Researcher: The target is a pyridoxamine 5'-phosphate oxidase N-terminal domain-containing protein from Actinomycetes, with this sequence: MEDNTWTPPISPGKKALPEEVGLWLEARACPTVATVEPDGRPQLSVVWAHCTAQDVLFATVRGRRKYDNIVRNPHVTVLISPPDDQDHYVEIRGTAQIEGDGRELIDLLHERHRGTRPYPWDGPDDERVVVRVVPDRILVFHG

The starting nanobody, numbered sequentially along its chain, is: DVQLQASGGGSVQAGGSLRLSCVASQNISSFSFMGWYRQVPGSQRERVALILSKTTLYAGSVEGRFTISRDNAKNSIYLQMNNLKPEDSAVYYCRAYRGESYWGQGTQVTVSS

A model of the two together, with the target as the first chain:
């Protein structure tokens, strides 16, 4: 059995994300995001995401379930694997920050995943926002 | 420590093919990704092809012409380069990543018109 060991957490301080995270997102991986419901249960959803050297970014709409959960409790977990490989993943535990206009981000993500822009499905009253996940713990698992 | 040995470069005419090989001194299944980069003198090293677990990424300029592959039993990756163009002339380097990068010494590819 190849090295299946859990890698110790990496404090996010001044360290960059593991380089494979950005490559997986470029290859159109779709992360799972966990937010915390009012009763403490995890709420999971699949998102398109982008990242900087340090943070994971996704776009949501003000008032949706994950938005409301994050406003109430900003602790989130992001799970990312390469497309077509469930045995290799990165778990990112972090603090979510809601940031301004997410239209540019959702357009970029739509173009990456569907080949066109702009993103066509927001209604006129939808307020698209950026969620920035600032990691405080990063775990790499390689099966 | 990880050692990577790249080979298979050479001179060919435009339209020709070459196959590059990169042999690692350690089990390649332990790397998060491996791949090929190339460099022309005076320029930065550029990404050509990566293999991530089961997914591949290619530079737009080589997509459809180059194929990266992996053979775990031989601790090797390969780059099959078809329909070569003068613009593909460069030193080709293999890379392996596991929290940090390891680089091979490079192999020269020269494509003449």
């Amino acid at each position: 059995m190849e090295d299946n060991t859990w890698t110790p957490p990496i404090s996010p301080g001044k360290k960059a994300l593991p380089e494979e995270v950005g490559l997986w997102l470029e290859a159109r991986a779709c992360p799972t995001v966990a937010t915390v419901e009012p009763d403490g249960r995890p709420q999971l959803s699949v998102v398109w995401a982008h990242c900087t050297a340090q943070d994971v970014l996704f776009a949501t709409v003000r008032g949706r379930r994950k938005y409301d959960n994050i406003v109430r409790n900003p602790h989130v977990t992001v799970l990312i694997s390469p497309p077509d490989d469930q045995d290799h993943y990165v778990e990112i535990r972090g603090t979510a920050q809601i940031e301004g206009d997410g239209r540019e981000l959702i357009d970029l993500l739509h173009e990456r995943h569907r080949g066109t822009r702009p993103y066509p499905w927001d209604g006129p009253d939808d307020e698209r926002v950026v969620v920035r996940v600032v990691p405080d713990r990063i775990l790499v698992f390689h099966g | 420590d990880v050692q990577l040995q790249a080979s298979g470069g050479g001179s060919v005419q435009a339209g020709g093919s070459l196959r590059l090989s990169c042999v690692a001194s350690q089990n390649i299944s332990s790397f998060s990704f491996m791949g090929w980069y190339r460099q022309v003198p005076g320029s930065q090293r550029e990404r050509v092809a990566l293999i991530l677990s089961k997914t591949t990424l290619y530079a737009g300029s080589v997509e459809g012409r180059f194929t990266i592959s992996r053979d775990n039993a031989k601790n090797s990756i390969y780059l099959q380069m078809n329909n070569l163009k003068p613009e593909d002339s460069a030193v080709y380097y293999c890379r392996a990543y596991r929290g940090e990068s390891y680089w091979g010494q490079g192999t020269q590819v020269t494509v003449s018109s």

Modeller: All the structures and binding effects discussed here are computed predictions, not measurements.

Researcher: What happens with S32R in CDR1 and T55Q in CDR2?

Modeller: The pair is predicted to be advantageous and becomes the running best. The binder's Ser32 hydrogen-bonds to the target's Glu20, whereas the longer, positive Arg32 forms a salt bridge there and also reaches target His142. Gln55 keeps threonine's hydrogen bond to the backbone of target Pro83 and adds packing against that proline and Ala27. Elsewhere, binder Lys54 gains a hydrogen bond to the backbone of target Asp84, while binder Tyr97 loses one to that of target Glu19. Neither substitution can take the credit alone.

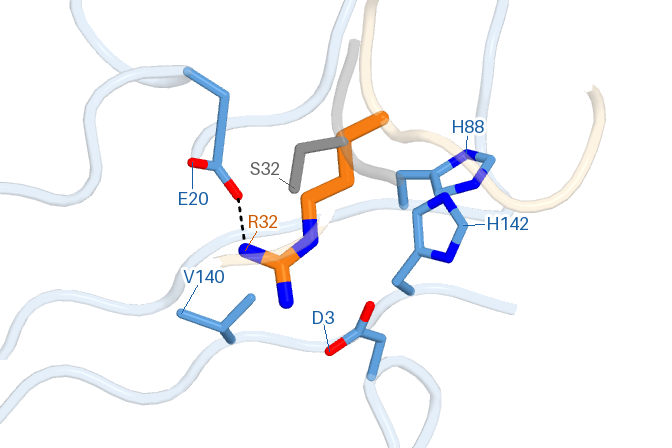
S32R near target Glu20, Val140 and His142, with the old side chain gray, the new one orange and target residues blue. The close-ups each come from a single predicted structure, whose polar contacts are dashed; the text goes by what most predictions agree on, which may be fewer bonds.

Researcher: And L50I, in CDR2?

Modeller: It is predicted to be advantageous, so Ile50 joins the running best. Both side chains rest against the target's helical Leu23. Binder Leu52 gains packing with target Trp24, though binder Ser53 stops packing on target Asp85 and the Lys54 hydrogen bond disappears. Isoleucine's different branching may fit this hydrophobic patch better.

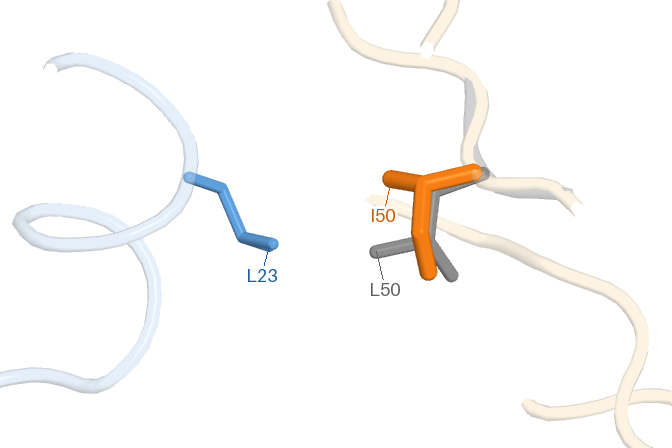
L50I beside target Leu23, with the old binder laid onto the new pose.

Researcher: What about S30R, in CDR1?

Modeller: This is predicted to be tolerated, with no real change, and the running best stays. Serine only grazes target His142, and arginine merely brushes His142 and Asp3. The Lys54 hydrogen bond returns without evident benefit.

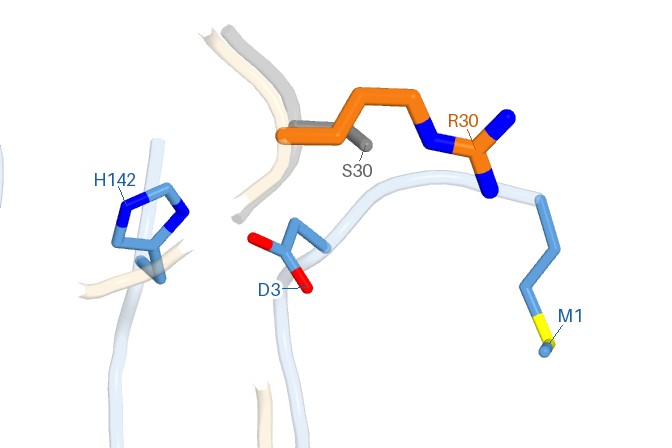
S30R with target Met1, Asp3 and His142.

Researcher: And S30Q?

Modeller: Glutamine is also predicted to be neutral and is not kept. Like serine, it hardly meets target His142, which suggests this position lies at the fringe of the interface.

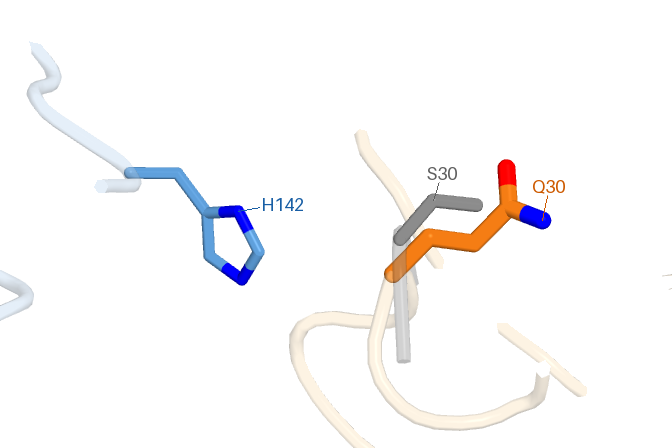
S30Q with target His142.

Researcher: How does R95K in CDR3 fare?

Modeller: The prediction is advantageous, and this variant becomes the running best. Lysine preserves arginine's salt bridge with target Glu19. Binder Ser101 now hydrogen-bonds to that glutamate too, while binder Arg32 gains packing against target Val140, and framework Arg47 against target Leu23. The smaller charged group may let its neighbours settle closer.

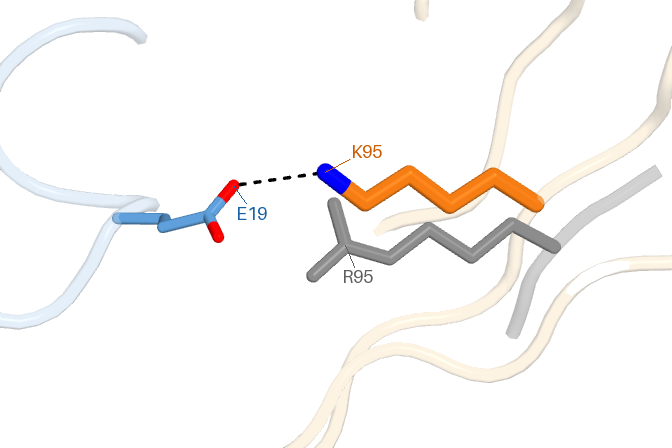
R95K with target Glu19.

Researcher: What does Y97L do, in the same loop?

Modeller: It is predicted to be severely damaging, so Tyr97 stays. In the running best, the tyrosine lies against target Glu19 and again hydrogen-bonds to its backbone. With leucine, no reliable bound arrangement emerges, so there are no new contacts to compare. Leucine lacks both the ring and the hydroxyl, and either loss could matter.

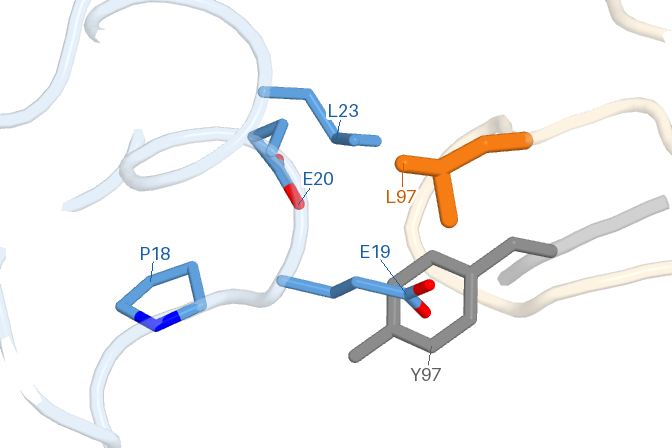
Y97L with target Pro18, Glu19, Glu20 and Leu23.

Researcher: Suppose S29L in CDR1 is combined with S53T in CDR2?

Modeller: Together they are predicted to be tolerated, leaving the running best unchanged. Position 29 goes from grazing target His142 to making a backbone hydrogen bond with it. Thr53 gives up serine's hydrogen bond to target Asp85 and only skims Asp85 and His88. The effects may cancel, or both may be small.

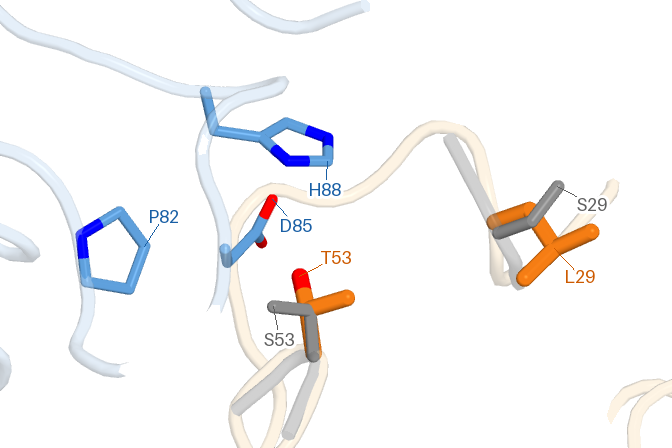
The S29L and S53T variant, with target Pro82, Asp85 and His88.

Researcher: What about L52Y, in CDR2?

Modeller: Tyrosine is predicted to be very damaging and is dropped. Binder Leu52 nestles against target Leu23 and Trp24, but Tyr52 keeps only Trp24. The binder shifts, and its Gln55 no longer packs against target Ala27 or Pro83. A rigid ring probably fits poorly where leucine sits.

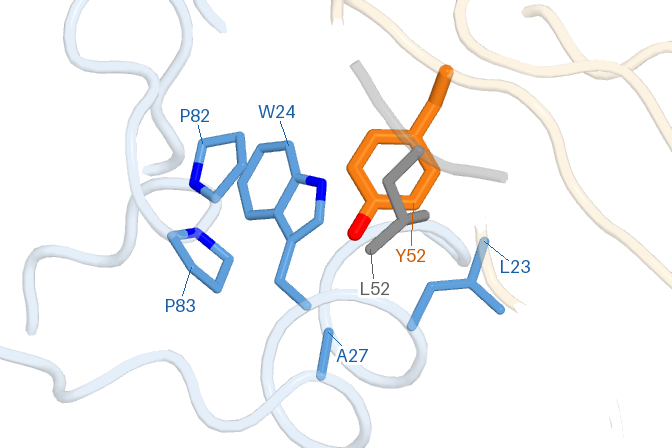
L52Y with target Leu23, Trp24, Ala27, Pro82 and Pro83.

Researcher: And F31L, in CDR1?

Modeller: It is predicted to make no appreciable difference and is not adopted. Phe31 scarcely contacts target His142, while Leu31 hydrogen-bonds to it through the backbone. The aromatic ring seems to contribute little.

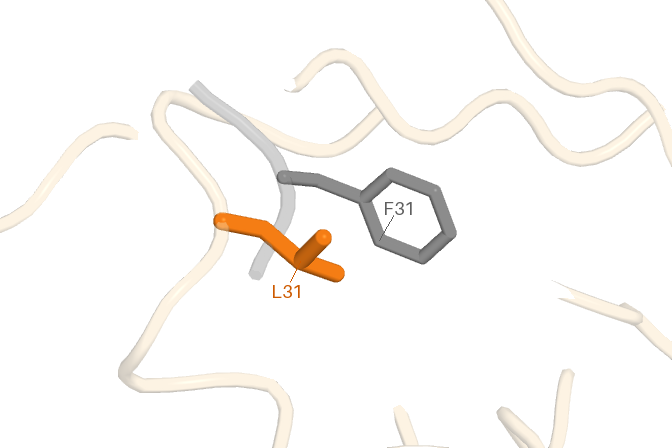
F31L, with no target residue close enough to be drawn.

Researcher: What if S29L accompanies F31L?

Modeller: The combination is predicted to be tolerated, without displacing the running best. Leu31 again makes its backbone hydrogen bond to target His142, which Leu29, like serine, only brushes. Neither leucine side chain finds a surface to pack against.

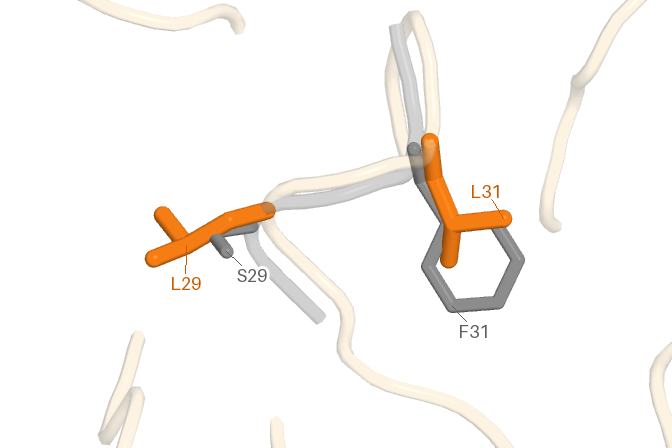
S29L and F31L, with no target residue near enough to be drawn.

Researcher: How does L52W compare with the running best?

Modeller: Tryptophan is predicted to be damaging, so Leu52 remains. It keeps leucine's contacts with target Leu23 and Trp24 and adds Ala27, but binder Gln55 loses its own packing on that alanine, suggesting crowding. Size cannot be the whole explanation, since the smaller tyrosine fares worse.

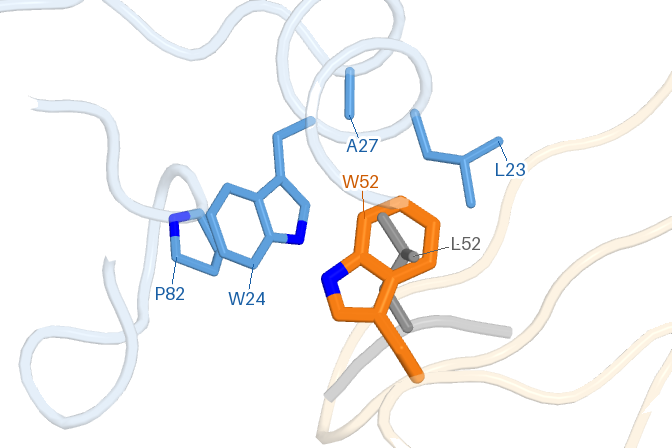
L52W with target Leu23, Trp24, Ala27 and Pro82.

Researcher: What about F31L with S53T?

Modeller: The predicted effect is neutral, and neither is carried forward. Leu31 only grazes target His142 here, as phenylalanine does. Thr53 again trades the hydrogen bond to target Asp85 for faint contact with Asp85 and His88, so that bond appears dispensable.

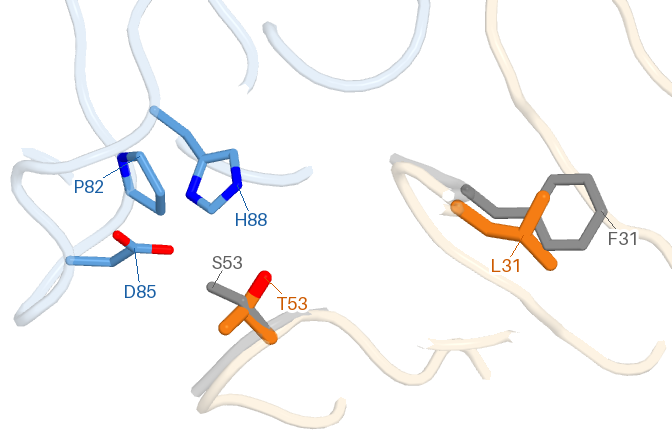
The F31L and S53T variant, with target Pro82, Asp85 and His88.

Researcher: And S30R, now that the binder carries Lys95?

Modeller: Once more it is predicted to be tolerated, with no gain, and Ser30 stays. Either side chain just skims target His142, and the added charge finds no salt-bridge partner.

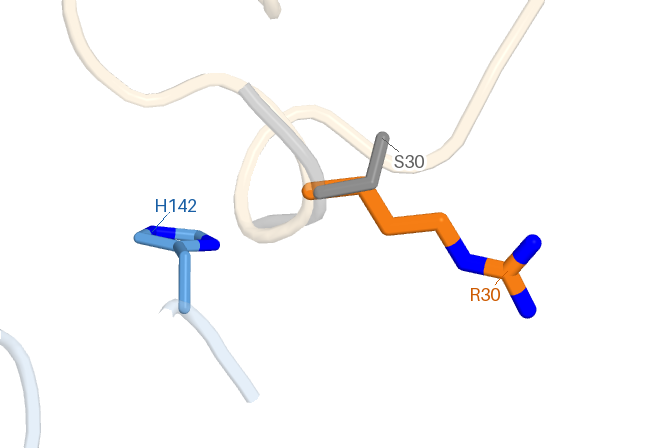
S30R beside target His142.

Researcher: What happens with R32L, in CDR1?

Modeller: Leucine is predicted to be highly damaging, so Arg32 is retained. It still packs against target Glu20 and His142 and adds His88, but loses the salt bridge and the contact with Val140. Binder Tyr97 picks up a hydrogen bond and packing with Glu20, while binder Phe33 loses its packing there. Binder Gln55 also loses target Ala27 and its hydrogen bond to Pro83. The likely lesson is that a hydrophobic side chain cannot replace a polar partner for Glu20.

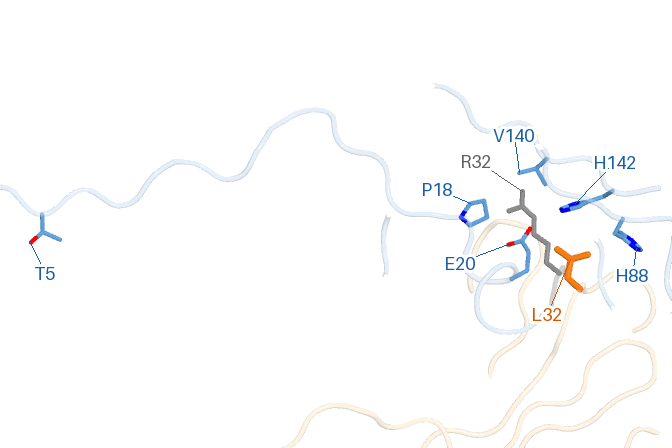
R32L with target Pro18, Glu20, His88, Val140 and His142.

Researcher: And S30R together with S53T?

Modeller: This variant is predicted to be tolerated, about level with the running best, which stands. Arg30 stays as marginal to target His142 as serine, and Thr53 loses the hydrogen bond to target Asp85, only brushing it and His88.

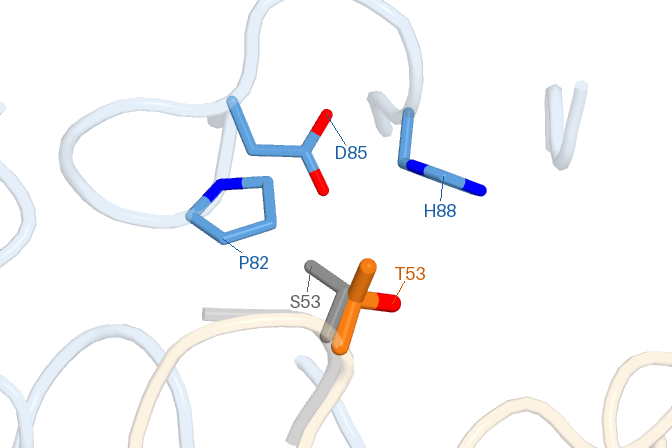
S53T with target Pro82, Asp85 and His88.

Researcher: What does S53T do alone?

Modeller: By itself it is predicted to be neutral, and Ser53 stays. Threonine packs against target Asp85 in place of serine's hydrogen bond. Either small residue seems acceptable beside this target loop.

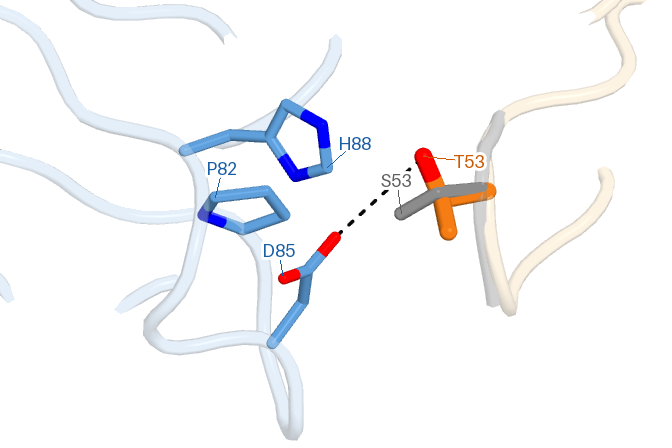
S53T beside target Pro82, Asp85 and His88.

Researcher: What about F31L with R98N, in CDR3?

Modeller: The two are predicted to be tolerated, changing little, and are not kept. Position 31 loses its faint contact with target His142, and neither arginine nor asparagine at 98 engages the target consistently.

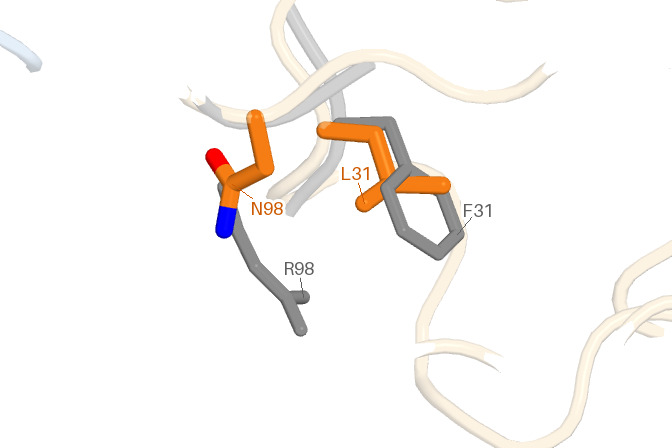
F31L and R98N, with no target residue close enough to be drawn.

Researcher: Which design is best overall?

Modeller: The one carrying S32R, L50I, T55Q and R95K. It is predicted to bind far better than the starting nanobody, with a confidently modelled interface. Its sequence is: DVQLQASGGGSVQAGGSLRLSCVASQNISSFRFMGWYRQVPGSQRERVAIILSKQTLYAGSVEGRFTISRDNAKNSIYLQMNNLKPEDSAVYYCKAYRGESYWGQGTQVTVSS

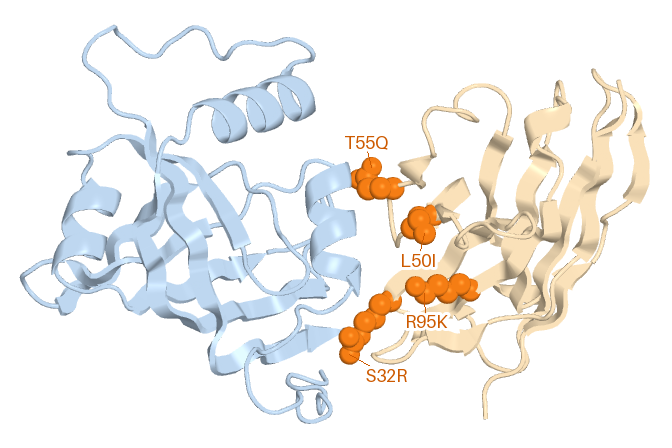
The final complex, with the target pale blue, the binder pale orange and side chains that differ from the start as orange spheres.

Researcher: What does this target want from a binder?

Modeller: The predictions favor aliphatic side chains against its hydrophobic helical surface, with positive charges meeting the glutamates around it. On the binder, that means Arg32 for target Glu20, and lysine in preference to arginine at 95 for target Glu19, supported by Tyr97 and Ser101. Binder Ile50 and Leu52 cover target Leu23, with Leu52 also reaching Trp24, and Gln55 spans target Ala27 and Pro83, though its benefit is never isolated. Binder Phe33 and Leu57 also pack on target Leu23, and Arg47 pairs with target Glu26, but no variant tests those three.

Binder positions 29, 30, 31, 53 and 98 accept the substitutions tried without predicted gain. The changes to avoid are tyrosine or tryptophan at 52, and leucine in place of Arg32 or Tyr97.